Side-chain replacements in a minibinder against a plasmid stabilization protein

The target is a plasmid stabilization protein from Verrucomicrobiota: MKIEWSTQARRDLKAIHDFIGRDSEHYAKLQVERLISRVESAARMPSRGHRVHELMECDLREVHEGGYRIIYHHDAERFQVVTIIHMKQRFTRRRLR

The starting minibinder is: QPLLDAATFRRLVRAVRSGRLSLENGDRFFQLMMDSFTASTLPEEEAAREQARAFDRFLREHG

Predicted starting complex, target first:
């Protein structure tokens, strides 16, 4: 299955990296590596992710890593990371891209 | 953005740089900090104090 990263998901990953990286490049890279690894594992069994409760009518799922929600869509050929948000953030339609 | 306590995070970074903690133990505590918010409903100030106390305990055990 091909893994794709939306424009928003790439921005989210950079924002996470830059926030942690203000104090430590090492830990910024570690957290980004953990998030990427979680995406790769989720793509192996994409139907196991939980449905996104804020938009139950949308075909979106999520997995969690290190305090973050990785929100994705998948079909037979593609696994697309839609956004990465903190667990305390509310997911809204503005993040669909 | 995240509920990561900046003061405790800077203490962790300094402890690894000074050699008080090994790189391996620093990575372990960082992962514990990032994971702790998944189960926490504590107010922001209490969450910060808990992170500071957790780091103090970790230093006693591994530093």
């Amino acid at each position: 299955m091909k893994i794709e990263w939306s424009t928003q998901a790439r921005r989210d990953l950079k924002a996470i990296h830059d926030f942690i990286g203000r104090d430590s490049e090492h830990y910024a890279k570690l957290q980004v590596e953990r998030l990427i690894s979680r995406v790769e594992s989720a793509a192996r069994m994409p139907s196991r992710g939980h449905r996104v409760h804020e938009l139950m009518e949308c075909d979106l799922r999520e997995v969690h890593e290190g305090g973050y929600r990785i929100i994705y869509h998948h079909d037979a050929e593609r696994f697309q990371v839609v956004t990465i948000i903190h667990m305390k953030q509310r997911f809204t339609r503005r993040r669909l891209r | 953005q995240p509920l990561l306590d900046a003061a405790t995070f800077r203490r962790l970074v300094r402890a690894v740089r000074s050699g008080r903690l090994s790189l391996e133990n620093g990575d372990r505590f960082f992962q514990l900090m990032m994971d702790s918010f998944t189960a926490s409903t504590l107010p922001e100030e209490e969450a910060a104090r808990e992170q500071a106390r957790a780091f103090d305990r970790f230093l006693r055990e591994h530093g």

All structures and binding effects described here are computed predictions, not laboratory measurements.

Would dropping the variant with arginine in place of the binder's Gln31 mean missing a better binder? Yes, it is predicted to bind better. On the second helix, Gln31 rests against the target's Arg34, while arginine also reaches the target's Leu30. That extra packing plausibly outweighs having two positive charges close together. This variant becomes the parent sequence, the best design so far and the basis for further replacements.

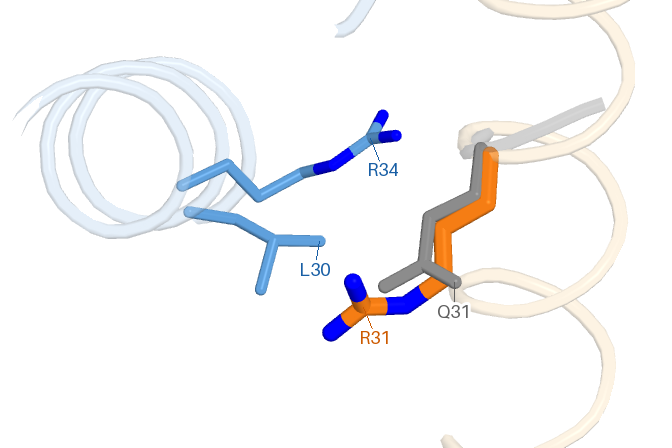
Arginine (orange) in place of Gln31 (gray), with target residues Leu30 and Arg34 in blue. These views use one predicted model apiece and draw its polar contacts as dashes; the text counts only contacts that most of the models share.

What is the impact of arginines in place of both Leu4 and Ala6? Predicted binding strength increases, and both are carried forward. Loop position 4 has no stable target contact before or after. On the first helix, however, Arg6 gains a salt bridge to the target's Asp23 and a hydrogen bond to its Phe19 backbone, despite lying near its Arg22. Alanine made no lasting contact, so Arg6 looks the likelier contributor, though the pair is tested together.

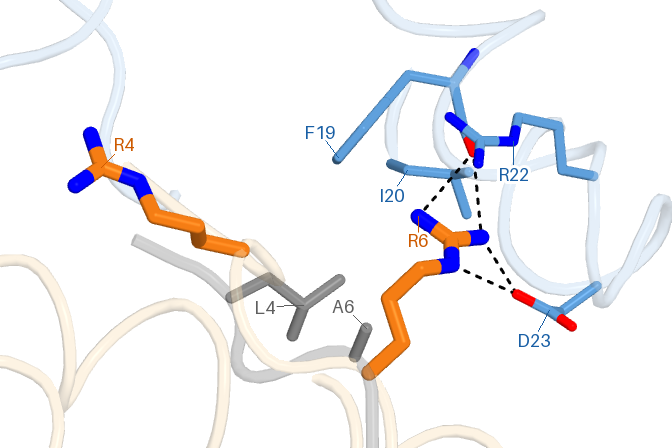
Arginines in place of Leu4 and Ala6, with target Phe19, Ile20, Arg22 and Asp23.

Does the variant with lysine in place of Arg10 and methionine in place of Asp27 bind more tightly than the parent sequence? No, it is predicted to bind far less tightly. Arg10, on the first helix, forms a salt bridge with target Asp23, while Asp27, on the second, hydrogen-bonds to target His26. Methionine is poorly suited to that bond, but the variant has no reliable bound structure to show what goes wrong.

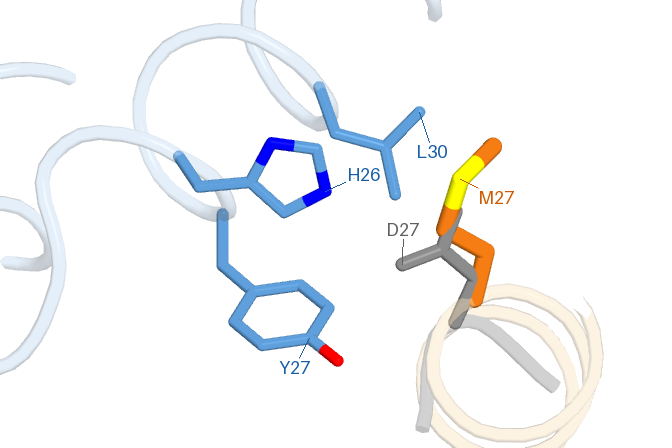
Methionine in place of Asp27, with target His26, Tyr27 and Leu30.

Would we miss a better binder by skipping serine in place of Asp27 together with aspartate in place of Phe30? No, predicted binding declines sharply. Phe30, on the second helix, nestles among the target's Ile20, Tyr27, Leu30 and Gln31. Putting a charge in that largely nonpolar site is probably costly, although the variant's placement is uncertain and the serine may share the blame.

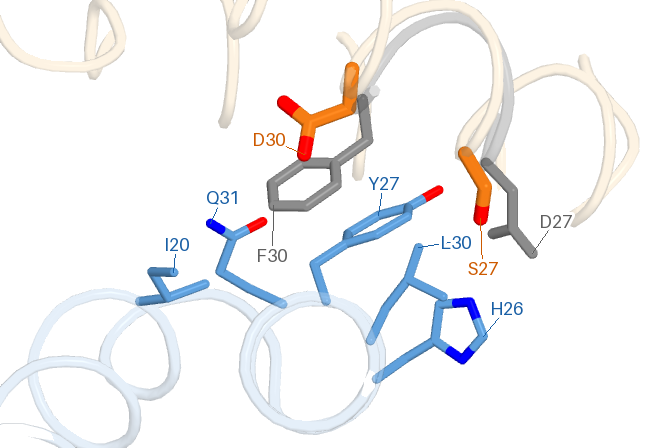
Serine and aspartate in place of Asp27 and Phe30, overlaid on the parent pose, with target Ile20, His26, Tyr27 and Leu30.

How does phenylalanine in place of Val13 affect binding? Computed binding strength falls steeply. Valine, on the first helix, touches the target's Tyr27, whereas phenylalanine meets its Ser24 instead. The binder's Phe9, Arg10 and Leu12 also lose packing contacts, suggesting that the bulky ring pushes this helix out of position.

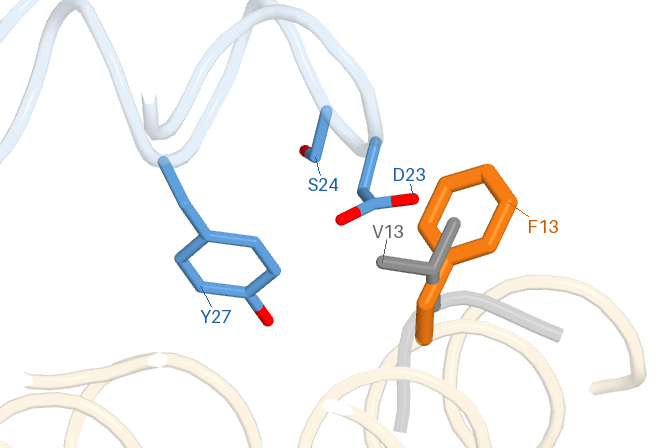
Phenylalanine in place of Val13, with target Asp23, Ser24 and Tyr27.

Does methionine in place of Leu3 give tighter binding than the parent sequence? Yes, modelled binding is tighter, and Met3 is kept. Leucine in this loop touches the target's Phe19, while methionine reaches both Phe19 and Ile20. Its longer, flexible side chain seems to fit this hydrophobic patch better, even though the binder's Phe37 loses contact with target His86.

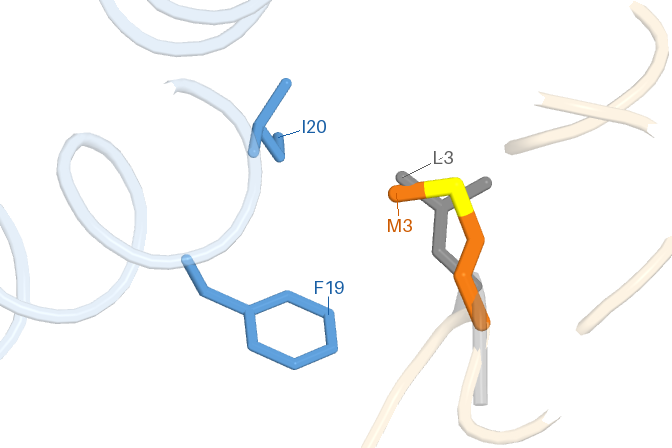
Methionine in place of Leu3, with target Phe19 and Ile20.

If tyrosine in place of Arg6 were left off the panel, would a better binder be lost? No, predicted binding is far weaker, and no dependable bound arrangement emerges. Arg6 bonds to the target's Phe19 backbone and pairs with its Asp23. A neutral ring cannot supply that salt bridge, which probably explains much of the decline.

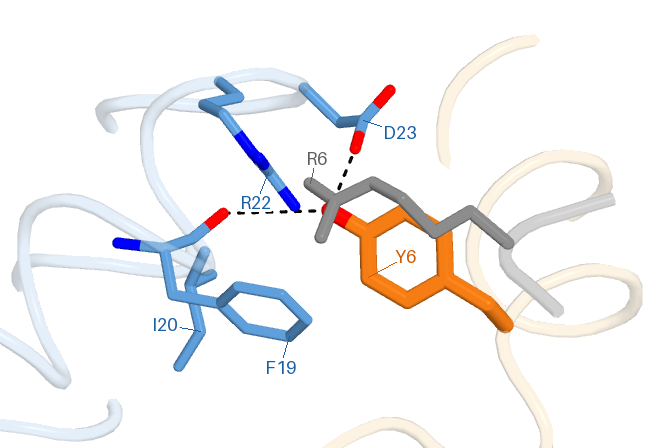
Tyrosine in place of Arg6, with target Phe19, Arg22 and Asp23.

What does glutamate in place of Pro2 do to binding? Expected binding strength decreases greatly. Proline, in the opening loop, lies against the target's Tyr68 and His86, and glutamate leaves both for its Phe19. The rigid proline ring may position this loop in a way that a flexible, charged residue cannot.

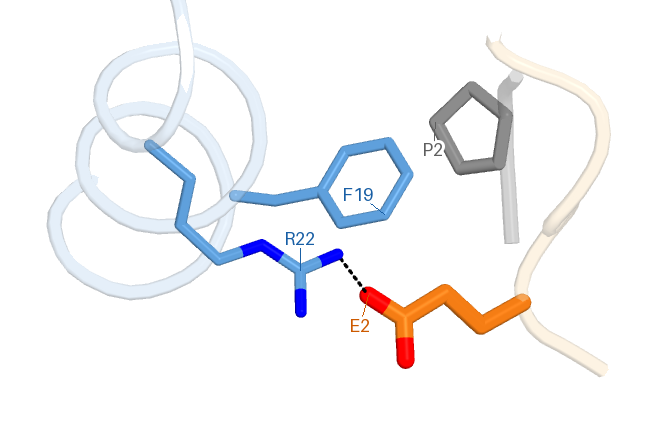
Glutamate in place of Pro2, with the earlier binder overlaid on the new pose beside target Phe19 and Arg22.

With glutamates in place of Leu23 and Asp35, both on the second helix, does the binder hold on more tightly? No, less tightly, according to the prediction. Glu23 keeps leucine's contact with target His26 and adds a hydrogen bond to it, but Glu35 loses aspartate's salt bridge to target Arg34. Keeping the charge does not preserve that pairing, and its loss may outweigh the gain.

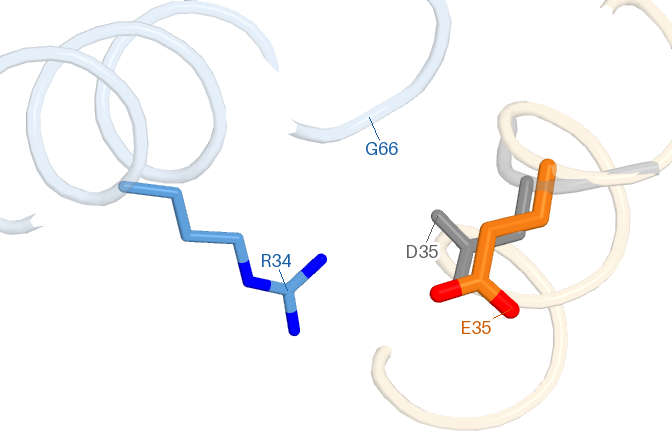
Glutamate in place of Asp35, with target Arg34 and Gly66.

Would passing over isoleucine in place of Asp27 plus aspartate in place of Arg31 cost us a better binder? No, computed binding is much poorer. Isoleucine's side chain cannot hydrogen-bond to target His26, and aspartate lacks arginine's reach across target Leu30 and Arg34. Either could matter, but the new contacts cannot be assigned reliably.

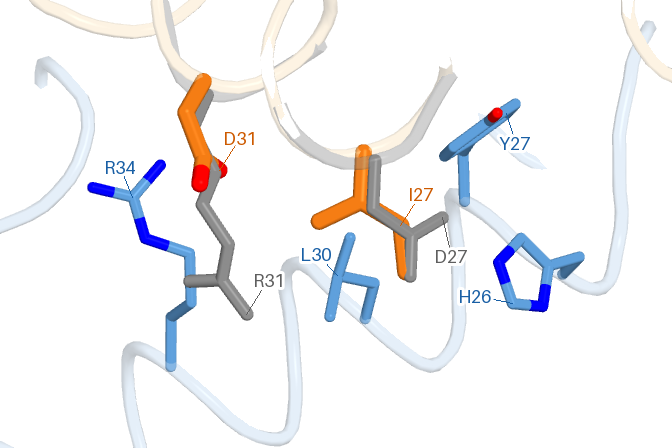
Isoleucine and aspartate in place of Asp27 and Arg31, overlaid on the parent pose, with target His26, Leu30 and Arg34.

What is the effect of methionine in place of Phe30? Predicted binding strength drops sharply. Methionine keeps the ring's contacts with the target's Tyr27 and Leu30 but misses its Gln31, and the binder's Pro2, Met3 and Arg6 lose contacts too. Hydrophobicity alone appears insufficient here, and the broad, rigid ring may help seat the whole binder.

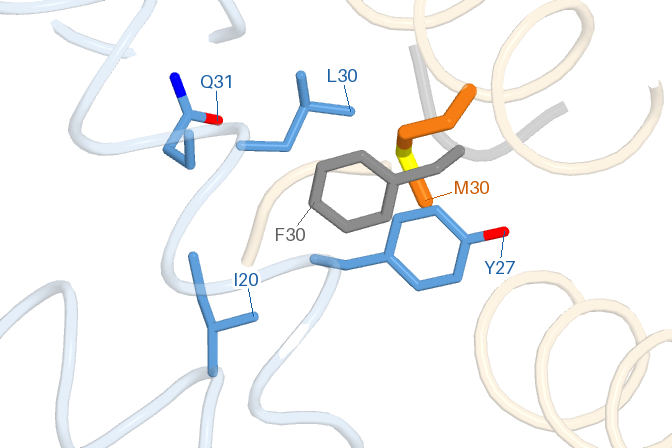
Methionine in place of Phe30, with target Ile20, Tyr27, Leu30 and Gln31.

Is binding tighter with alanine in place of Gly26 and tryptophan in place of Phe37? No, it is modelled as weaker. On the second helix, Gly26 makes a backbone hydrogen bond to target Tyr27, which alanine only grazes. Phe37 has no persistent contact, and tryptophan merely brushes target Gly67 and His86. The binder's Asp27 gains hydrogen bonds to target Tyr27, but Met3 and Val13 lose packing, so the added bulk may disturb the fit.

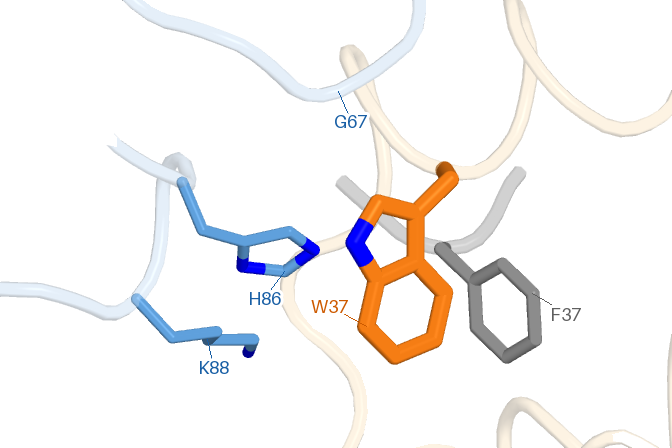
Tryptophan in place of Phe37, with target Gly67, His86 and Lys88.

Would discarding leucine in place of Phe9, paired with alanine in place of Asp27, mean overlooking a better binder? No, expected binding declines greatly, and the bound geometry is unresolved. Phe9, on the first helix, spans the target's Ile20, Asp23 and Tyr27. Leucine offers less surface, and alanine removes the group that bonds to target His26, so both may contribute.

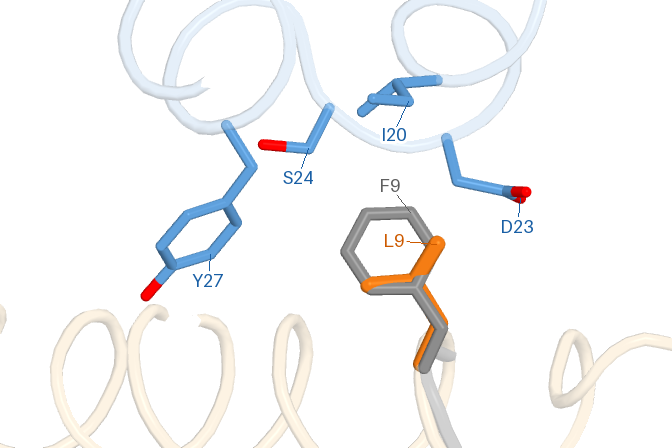
Leucine in place of Phe9, overlaid on the parent pose, with target Ile20, Asp23 and Tyr27.

How does binding respond to glutamate in place of Asp27 and aspartate in place of Arg31? Its computed strength falls a long way. Glu27 retains the contacts with target His26 and Leu30, and Asp31 trades arginine's packing for a salt bridge to target Arg34. Meanwhile, the binder's Asp35 loses its own bridge to that arginine, and Arg17 and Gly26 lose hydrogen bonds. An attractive new charge pair may cost more than it brings.

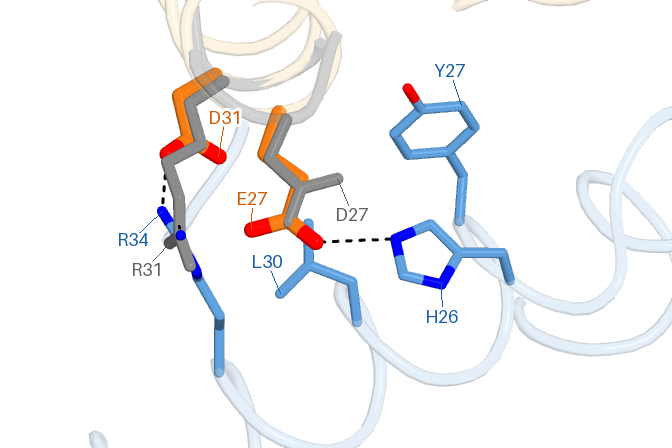
Glutamate and aspartate in place of Asp27 and Arg31, with target His26, Leu30 and Arg34.

Does the variant with phenylalanine in place of Arg4 and alanine in place of Thr38 bind more tightly than the parent sequence? Yes, it is predicted to, and both replacements are carried forward. Where Arg4 had no steady partner, Phe4 lies against the target's Phe19 and Ile20. On the second helix, Ala38 keeps threonine's contact with target Met87 and adds target Gly67. Better hydrophobic coverage and a closer approach could each help.

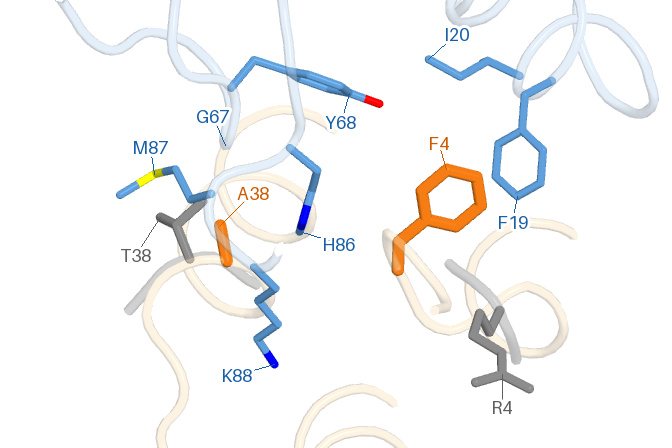
Phenylalanine and alanine in place of Arg4 and Thr38, with target Phe19, Ile20, Gly67 and Met87.

Would omitting isoleucine in place of Leu12 with phenylalanine in place of Leu23 mean missing a better binder? No, modelled binding is far worse. Ile12, on the first helix, still touches target Tyr27, but Phe23 loses leucine's contact with target His26. That modest change does not fully explain so large a decline.

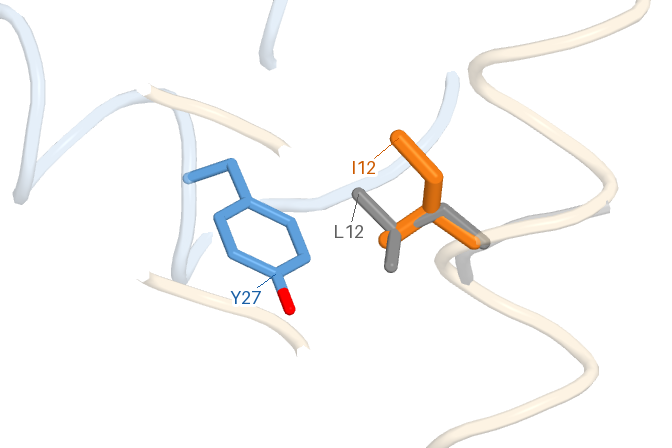
Isoleucine in place of Leu12, with target Tyr27.

The best design overall carries Met3, Phe4, Arg6, Arg31 and Ala38. It has a confidently modelled interface and is predicted to bind far better than the start: QPMFDRATFRRLVRAVRSGRLSLENGDRFFRLMMDSFAASTLPEEEAAREQARAFDRFLREHG

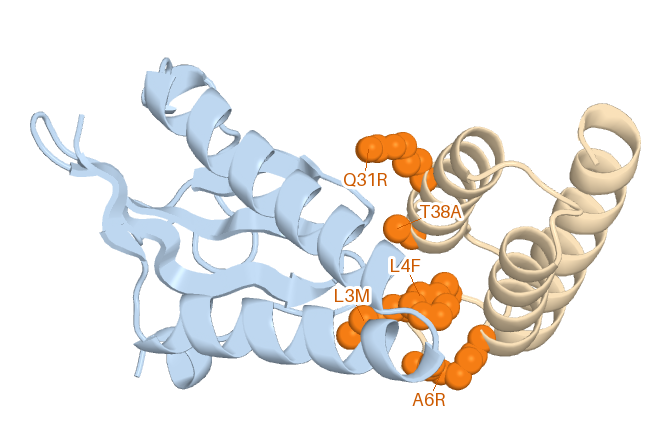
The final complex, with the target pale blue, the binder pale orange and side chains that differ from the start as orange spheres.

The predictions favor a binder that covers the target's Ile20, Tyr27 and Leu30 with closely fitting nonpolar groups: aromatic rings at binder positions 9 and 30, supported by leucine at 12 and a compact valine at 13. In the opening loop, they favor proline at 2, with methionine and phenylalanine at 3 and 4 against target Phe19. A small alanine at 38 suits the surface by target Gly67 and Met87.

Around that core, the favored design pairs Arg6 and Arg10 with target Asp23, sets Leu23 and Asp27 against target His26, and meets target Arg34 with Asp35 and the long side chain of Arg31. The evidence is clearest at binder positions 2, 3, 6, 13, 30 and 31, each changed on its own. The predictions argue against bulk at 13, glutamate at 2, and giving up the ring at 30 or the arginine at 6. Less directly, paired replacements caution against altering Asp27, lengthening Asp35, or choosing aspartate at 31 simply because a target arginine is nearby.